# A nanobody against a putative transcriptional regulator from Spirochaetaceae

The starting design is a nanobody (VHH) that rests its CDRs and part of its framework against a helix and neighbouring loops of the target, a putative transcriptional regulator from Spirochaetaceae. Nothing here is measured: structures and outcomes alike are computed.

Target sequence: MNERLGTDSPLFLQIKQKIEDMIVSGSLQAGDQVPSSTNLVNFYQVNHLTVLKGMNLLVDEGVIYKKRGVGMFVADDARIRLLQQRREQLSDQFIRPLLREARYLEVSLPELVTMITNCAKEE

Starting nanobody: QVQLQESGGGLVQAGGSLRLSCKASGIISRLDEVTWYRQAPGKERELVALIMRSGAILTVDSVKGRFTISRDNVQNTVYLEMNNLKPEDTAVYYCNAQLRGEGADYWGQGTQVTVSS

Structure prediction before any mutation:
Amino acid sequence: MNERLGTDSPLFLQIKQKIEDMIVSGSLQAGDQVPSSTNLVNFYQVNHLTVLKGMNLLVDEGVIYKKRGVGMFVADDARIRLLQQRREQLSDQFIRPLLREARYLEVSLPELVTMITNCAKEE
Amino acid sequence: QVQLQESGGGLVQAGGSLRLSCKASGIISRLDEVTWYRQAPGKERELVALIMRSGAILTVDSVKGRFTISRDNVQNTVYLEMNNLKPEDTAVYYCNAQLRGEGADYWGQGTQVTVSS
Repeated sequence: MNERLGTDSPLFLQIKQKIEDMIVSGSLQAGDQVPSSTNLVNFYQVNHLTVLKGMNLLVDEGVIYKKRGVGMFVADDARIRLLQQRREQLSDQFIRPLLREARYLEVSLPELVTMITNCAKEE
Repeated sequence: QVQLQESGGGLVQAGGSLRLSCKASGIISRLDEVTWYRQAPGKERELVALIMRSGAILTVDSVKGRFTISRDNVQNTVYLEMNNLKPEDTAVYYCNAQLRGEGADYWGQGTQVTVSS
């Protein structure tokens, strides 16, 4: 959850995702205060406008809300909304890339399902 | 008067442990976002770890696994447990608490941590 920012996507989207991860994981629950933009700047070592852009996207999406003079807070339905979004994206972000690699490796669908099942047993 | 008081600093040998405390008194009735910073001689002040009232934690990679931040909301105190200390951890450690929504924050006077080799 508290990992370094990567180089594969815009920094403001990574800030957005880090905050989303705290909500999805349950570290931040409905009504909890989100870490301040100043501390996120100092923690991730990115400029203030980058942090604000990521946070403002979450405000626009209704995931967090601003209390004037107080700070940013997790919306009542934030986790449910984020989990639904991630379930809808599961195919494009994880399953299709897996199927593509399986084709390269000439792994049949039944064999792939067996491999998935075996990995699940090791969890 | 508003006071944040750090305690627990001192001189320790490499590999040793210290526990820092940040206790609020005066008009601060509730610690919301509390951050430990440190400043080594000739260097800029850097964030070490923060803890939200909810218990959510961010800890920088250079001390992750060695330092643990925690809070006691009844005592209005935040702790920094420092283990396996290294000479590069030598610095003045500062507690910072932000009051809800004011843009104003409070700093303690700092506590010196010195790690000898």

Residues are numbered sequentially along each chain, not by an antibody scheme. Binder Glu33, Thr35 and Tyr37 hydrogen-bond to target Asn39, while binder Leu47, Leu58 and Val60 gather around target Phe43. CDR2 also covers target loop residues from Ser27 to Pro35, binder Asp61 forms a salt bridge with target Arg4, and CDR3 meets target Val70.

Each round makes swaps in the working design, the best nanobody so far, and they carry forward only if the variant outperforms it.

## Round 1: Thr59→Arg

Thr59 in CDR2 only grazes target Phe43. Swapping it for arginine brings a large predicted loss. Arg59 brushes target Met1 and Phe43, and CDR3 loses hydrogen bonds to target Ser36 and Val70. A charge without a partner may be unwelcome here, though the contacts leave the cause uncertain.

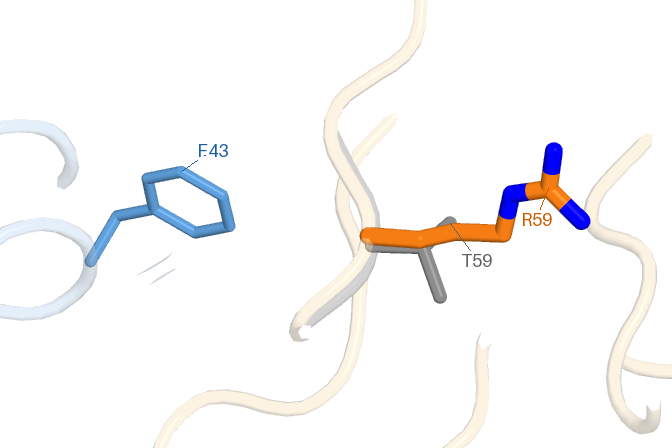
Thr59→Arg beside target Phe43, with the old side chain gray, the new one orange and target residues blue. The close-ups each come from a single predicted structure, whose polar contacts are dashed; a bond that most other predictions lack is treated as absent in the text.

## Round 2: Gln98→Glu and Gly101→Ala

In CDR3, Gln98 hydrogen-bonds to target Ser36, and Gly101 pairs backbone to backbone with target Val70. The double swap underperforms badly in silico. Those bonds give way to glancing contacts, and new interactions by binder Asp61 and Arg100 evidently fail to compensate. Neither swap can be blamed alone.

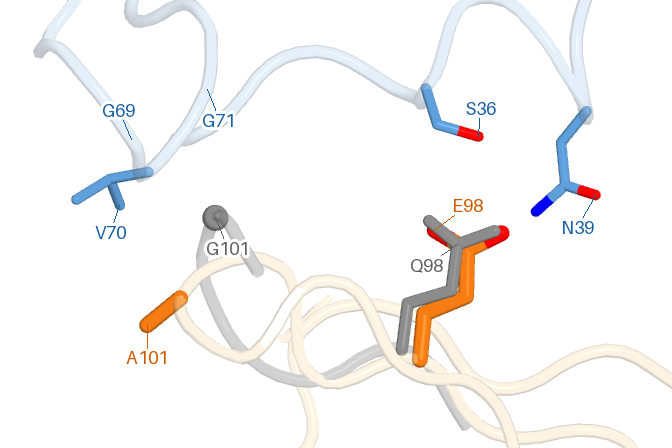
Gln98→Glu and Gly101→Ala with target Ser36, Asn39, Gly69 and Val70.

## Round 3: Thr59→Asp and Arg100→Phe

Binder Thr59 skims target Phe43, and binder Arg100 leans on target Val70. With both replaced, predicted binding is sharply reduced. Phe100 reaches target Gln33 as well as Val70, but binder Gly101 loses its backbone bond. Charge at position 59 may again contribute, although the effects cannot be separated.

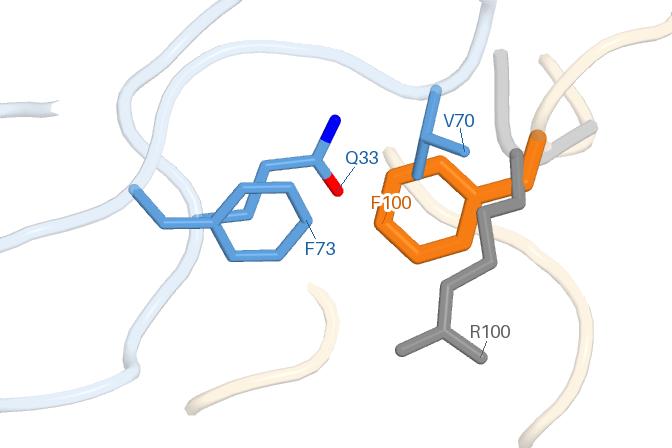
Arg100→Phe with target Gln33, Val70 and Phe73.

## Round 4: Thr35→Tyr

Thr35 in CDR1 hydrogen-bonds to target Asn39. Tyrosine produces a large predicted loss, and the variant cannot be placed reliably on the target. Both side chains carry a hydroxyl, but the aromatic ring probably needs more room than this central site offers.

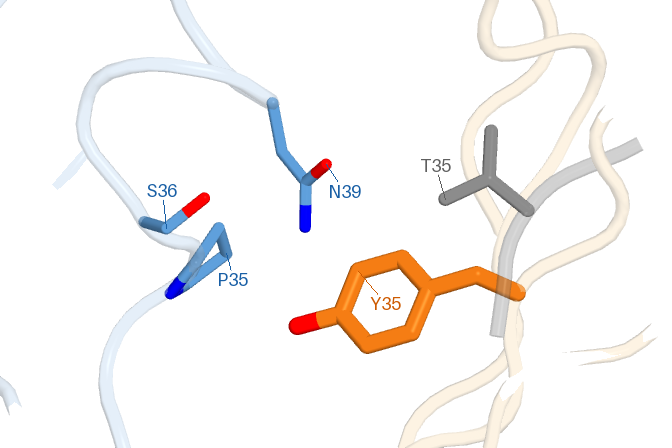
Thr35→Tyr with target Pro35, Ser36 and Asn39.

## Round 5: Leu58→Asn

Leu58 in CDR2 lies against target Phe43. The asparagine variant underperforms in silico by a wide margin. Its binding geometry is uncertain, but a short polar amide is plausibly a poor substitute for hydrocarbon against this ring.

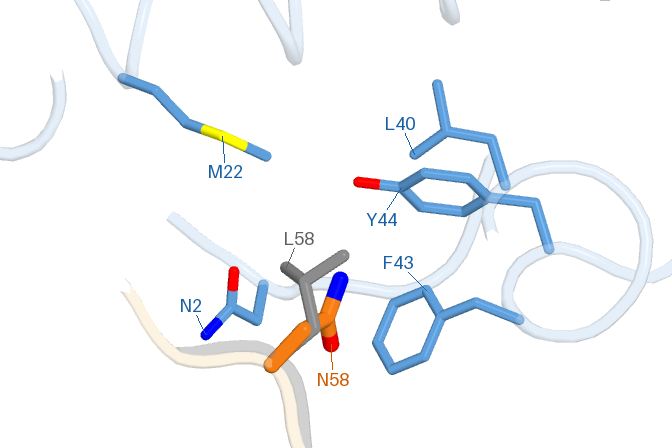
Leu58→Asn, overlaid on the working design's pose, near target Met22, Leu40, Phe43 and Tyr44.

## Round 6: Ser54→Ala and Leu58→Phe

Within CDR2, Ser54 touches target Asp32 and Leu58 touches target Phe43. Together the swaps give a heavy predicted loss. No dependable pose emerges, so the cause could be the missing hydroxyl, the rigid new ring, or both.

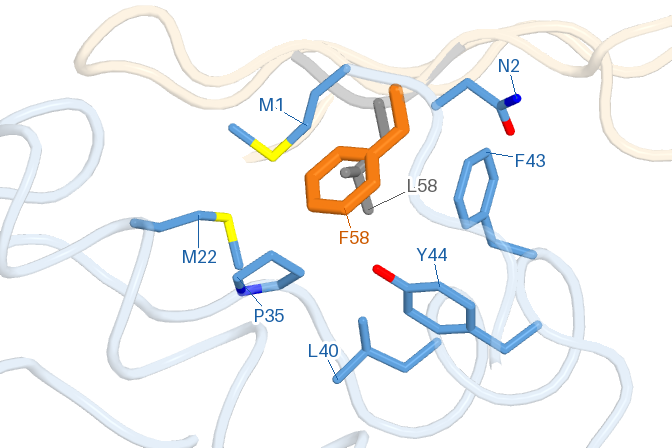
Leu58→Phe with target Met22, Pro35, Leu40, Phe43 and Tyr44.

## Round 7: Leu58→Arg

Arginine replaces the binder leucine that rests on target Phe43. Predicted binding is greatly reduced, and the complex has no trustworthy arrangement. Burying a charged group against a nonpolar surface is the likely cost.

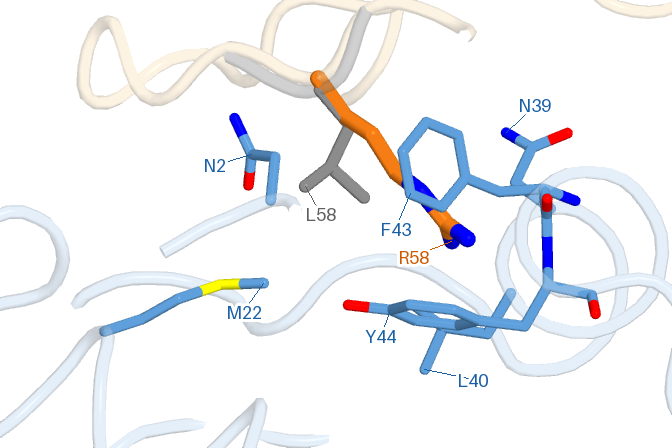
Leu58→Arg, overlaid on the working design's pose, near target Met22, Leu40, Phe43 and Tyr44.

## Round 8: Ser54→Ile

The binder's small, polar Ser54 sits against target Asp32. Isoleucine here strongly underperforms in silico. There is no reliable structure to inspect, but a branched hydrophobic group may crowd the target loop and shield its carboxylate from water.

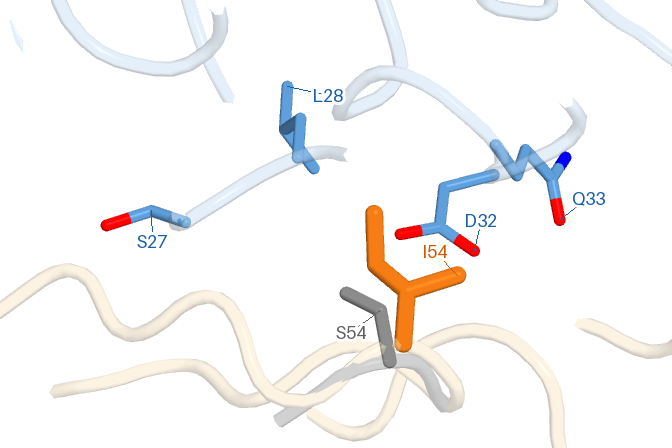
Ser54→Ile, overlaid on the working design's pose, near target Ser27, Leu28, Asp32 and Gln33.

## Round 9: Leu58→Met

Methionine takes the place of binder Leu58, whose contact is with target Phe43. Predicted binding is improved, and Met58 enters the working design.

The new side chain keeps target Phe43 and adds Pro35, Leu40 and Tyr44. Being nonpolar, unbranched and flexible, it probably follows a hydrophobic recess that suits asparagine, arginine and perhaps phenylalanine poorly. The gain comes although binder Gln98 and Gly101 lose their hydrogen bonds to target Ser36 and Val70, so losing those bonds is unlikely to be the whole explanation for earlier results.

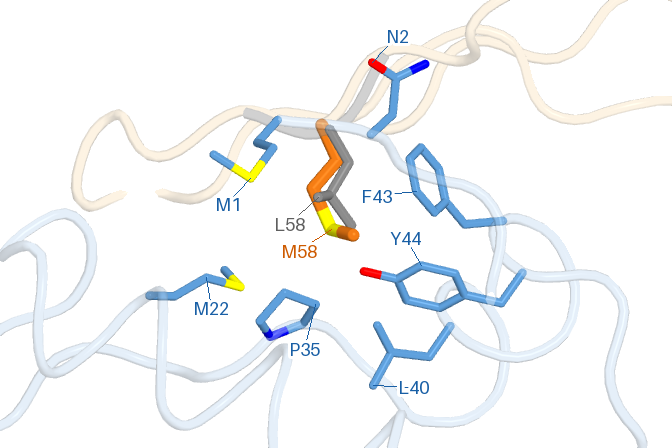
Leu58→Met with target Met22, Pro35, Leu40, Phe43 and Tyr44.

## Round 10: Thr35→Tyr alongside Met58

Binder Thr35 now nestles against target Asn39 as well as hydrogen-bonding to it. Tyrosine once more causes a large predicted loss and leaves the pose unresolved. The repetition suggests a local shortage of space that Met58 does not relieve.

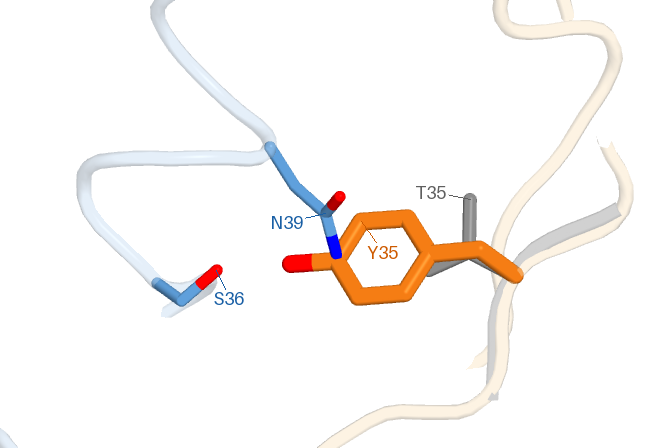
Thr35→Tyr, overlaid on the working design's pose, near target Ser36 and Asn39.

## Round 11: Asp32→Glu

The binder's own Asp32, in CDR1, scarcely reaches target Gln33. Glutamate yields a predicted gain and is kept. Glu32 settles against that glutamine, and because the charge is unchanged, the reach of one extra methylene is the likely benefit.

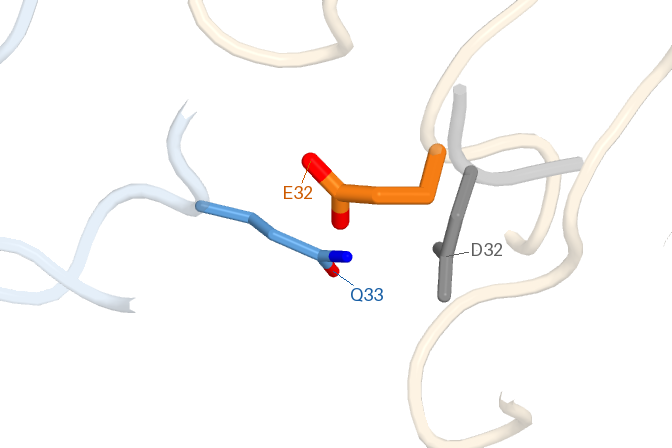
Binder Asp32→Glu with target Gln33.

## Round 12: Thr59→Ile and Gln98→Thr

Binder Thr59 lightly touches target Glu3 and Phe43, while binder Gln98 now hydrogen-bonds to target Gln33 and the Val70 backbone. The pair outperforms the working design in silico, and both swaps carry forward.

Ile59 only brushes target Asn2 and Phe43, and Thr98 makes no consistent target contact, so the contacts do not explain the gain. Neither swap can be credited alone.

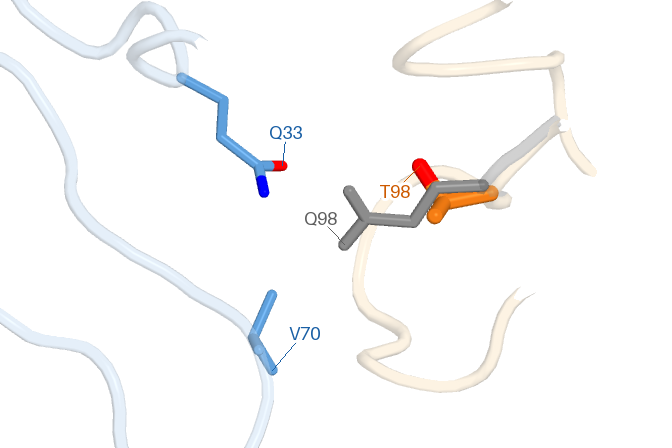
Gln98→Thr with target Gln33 and Val70.

## Round 13: Glu32→Thr

Binder Glu32 lies along target Gln33. With threonine, predicted binding is reduced. The shorter side chain hardly meets the glutamine, much like the original aspartate, which supports the idea that length matters here.

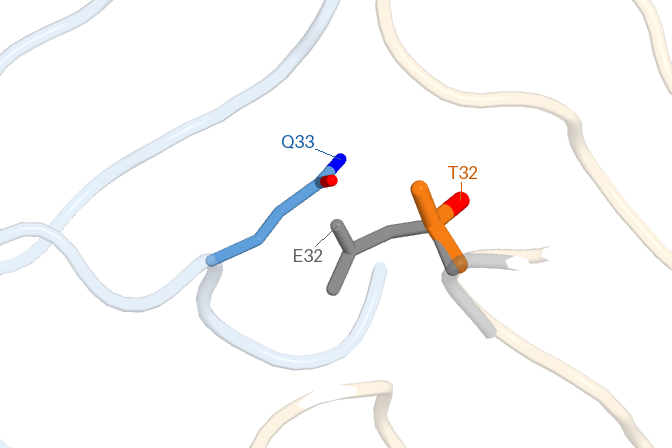
Glu32→Thr with target Gln33.

## Round 14: Gly101→Phe

At this stage binder Gly101 has only a faint contact with target Val70. Phenylalanine leaves predicted binding essentially unchanged, so glycine stays. The ring skims target Lys67 and Val70, and binder Met58 picks up target Met1. This edge seems to accept bulk without rewarding it.

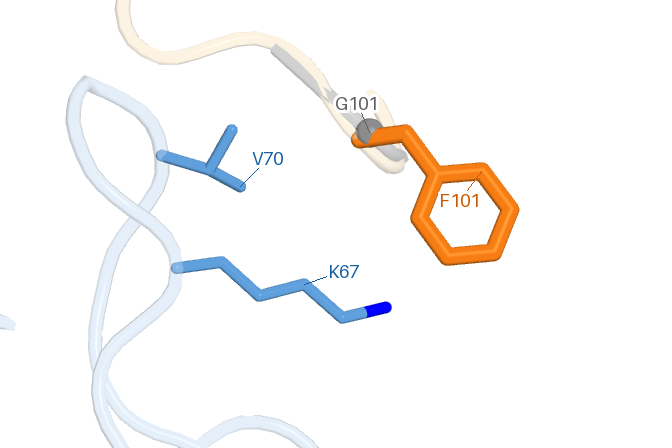
Gly101→Phe with target Lys67 and Val70.

## Round 15: Ile59→Pro and Gly103→Arg

Binder Ile59 grazes target Asn2 and Phe43, and Gly103 in CDR3 shares a backbone hydrogen bond with target Gly69. Replacing both brings a steep predicted loss.

Pro59 touches target Met1, and Arg103 rests on target Gly69 without the bond. Binder Thr35 and Tyr37 also lose packing against target Asn39 and Asn42. Adding proline or removing glycine could each strain the backbone.

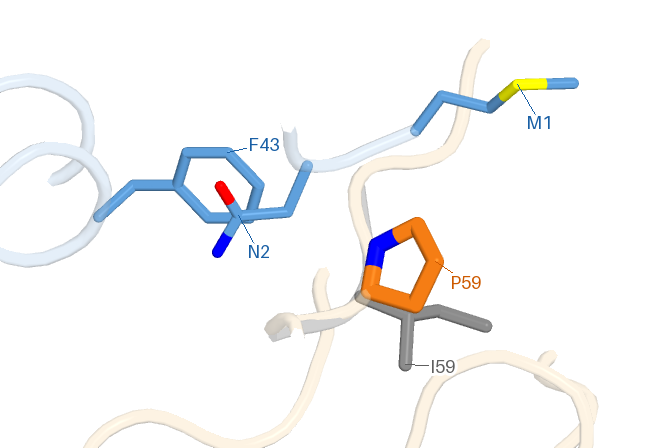
Ile59→Pro with target Met1, Asn2 and Phe43.

## Round 16: Leu50→Val

Leu50 in CDR2 presses against target Asn39. Predicted binding is about the same with valine, and leucine is retained. Val50 preserves the contact, although binder Tyr37 loses packing with target Asn42, as does binder Met58 with target Tyr44. A smaller aliphatic group appears adequate.

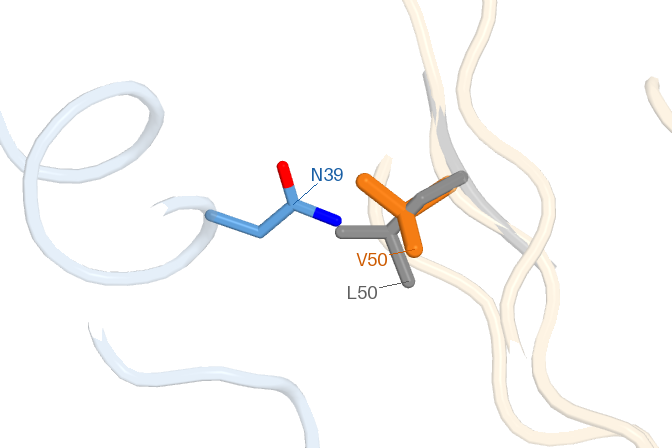
Leu50→Val with target Asn39.

## Round 17: Ser54→Asp

Binder Ser54 offers a neutral side chain to target Asp32. The aspartate variant underperforms in silico. Contact persists, but negative charges now sit close together and probably repel.

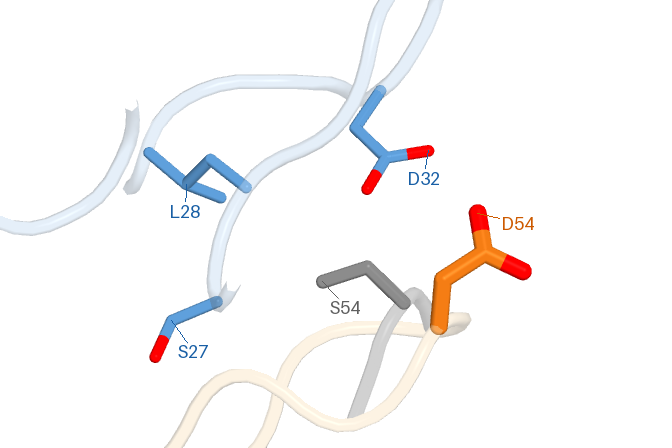
Ser54→Asp with target Ser27, Leu28 and Asp32.

## Round 18: Glu33→Arg

Glu33 in CDR1 fits against target Pro35 and Ser36, hydrogen-bonding to Asn39 and to both the side chain and backbone of Ser36. Reversing its charge gives a large predicted loss.

Arg33 keeps only a bond to target Asn39. Binder Thr35 loses its packing and Tyr37 its hydrogen bond at that asparagine, and binder Leu47 parts from target Phe43. Arginine's side chain cannot accept hydrogen bonds as a carboxylate does, and its length may displace its neighbours.

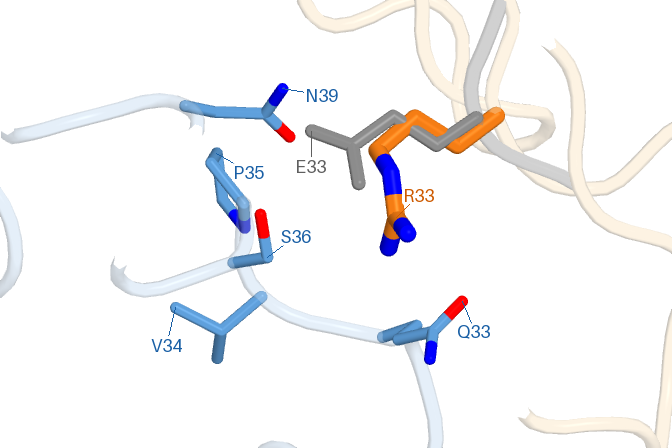
Glu33→Arg with target Gln33, Pro35, Ser36 and Asn39.

## Round 19: Glu33→Val and Leu50→Phe

Binder Glu33 bonds to target Ser36 and Asn39, and binder Leu50 adjoins the same asparagine. After the double swap, predicted binding is severely reduced.

Phe50 spreads over target Pro35, Asn39 and Phe43, but Val33 merely grazes Asn39, and binder Thr35 and Tyr37 shed contacts with the helix. The added packing apparently cannot replace the polar network, though either swap may contribute to its disruption.

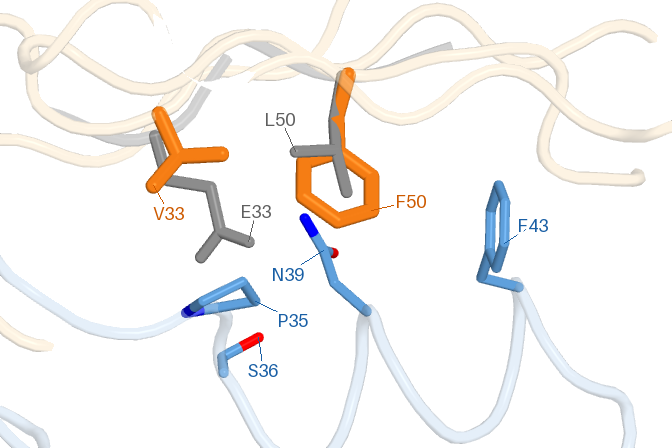
Glu33→Val and Leu50→Phe with target Pro35, Ser36, Asn39 and Phe43.

## The final design

The best design is the one from round 12, carrying Asp32→Glu, Leu58→Met, Thr59→Ile and Gln98→Thr. It far outperforms the starting nanobody in silico, and its interface is predicted with confidence.

Final sequence: QVQLQESGGGLVQAGGSLRLSCKASGIISRLEEVTWYRQAPGKERELVALIMRSGAIMIVDSVKGRFTISRDNVQNTVYLEMNNLKPEDTAVYYCNATLRGEGADYWGQGTQVTVSS

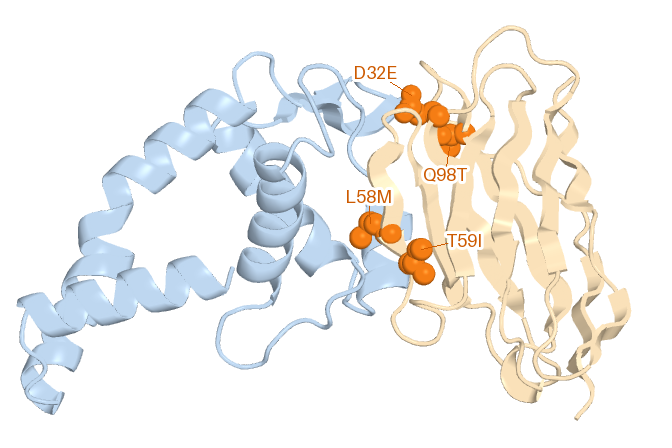
The final complex, with the target pale blue, the binder pale orange and side chains that differ from the start as orange spheres.

## What this target wants from a binder

The predictions favor a closely fitted polar centre around target Ser36 and Asn39, served by a glutamate at binder position 33, a compact threonine at 35 and the hydrogen bonds of Tyr37. Either leucine or valine suits binder position 50.

Beside this centre, they favor nonpolar cover for target Phe43 from binder Leu47, Val60 and especially the flexible Met58, which in the final model also reaches target Met22, Pro35, Leu40 and Tyr44. At the rim, binder position 32 does best with glutamate's reach toward target Gln33, and position 54 with a small, neutral serine. Binder Asp61 pairs with target Arg4, and the Gly103 backbone with target Gly69. Binder Ile59 and Thr98 are favored together, for reasons that remain unclear.

The predictions argue against arginine at binder position 33, an aromatic ring at 35, polar or charged groups at 58, and hydrophobic bulk or negative charge at 54. Arginine at 59 is also disfavored, while the evidence against aspartate or proline there comes only from paired swaps.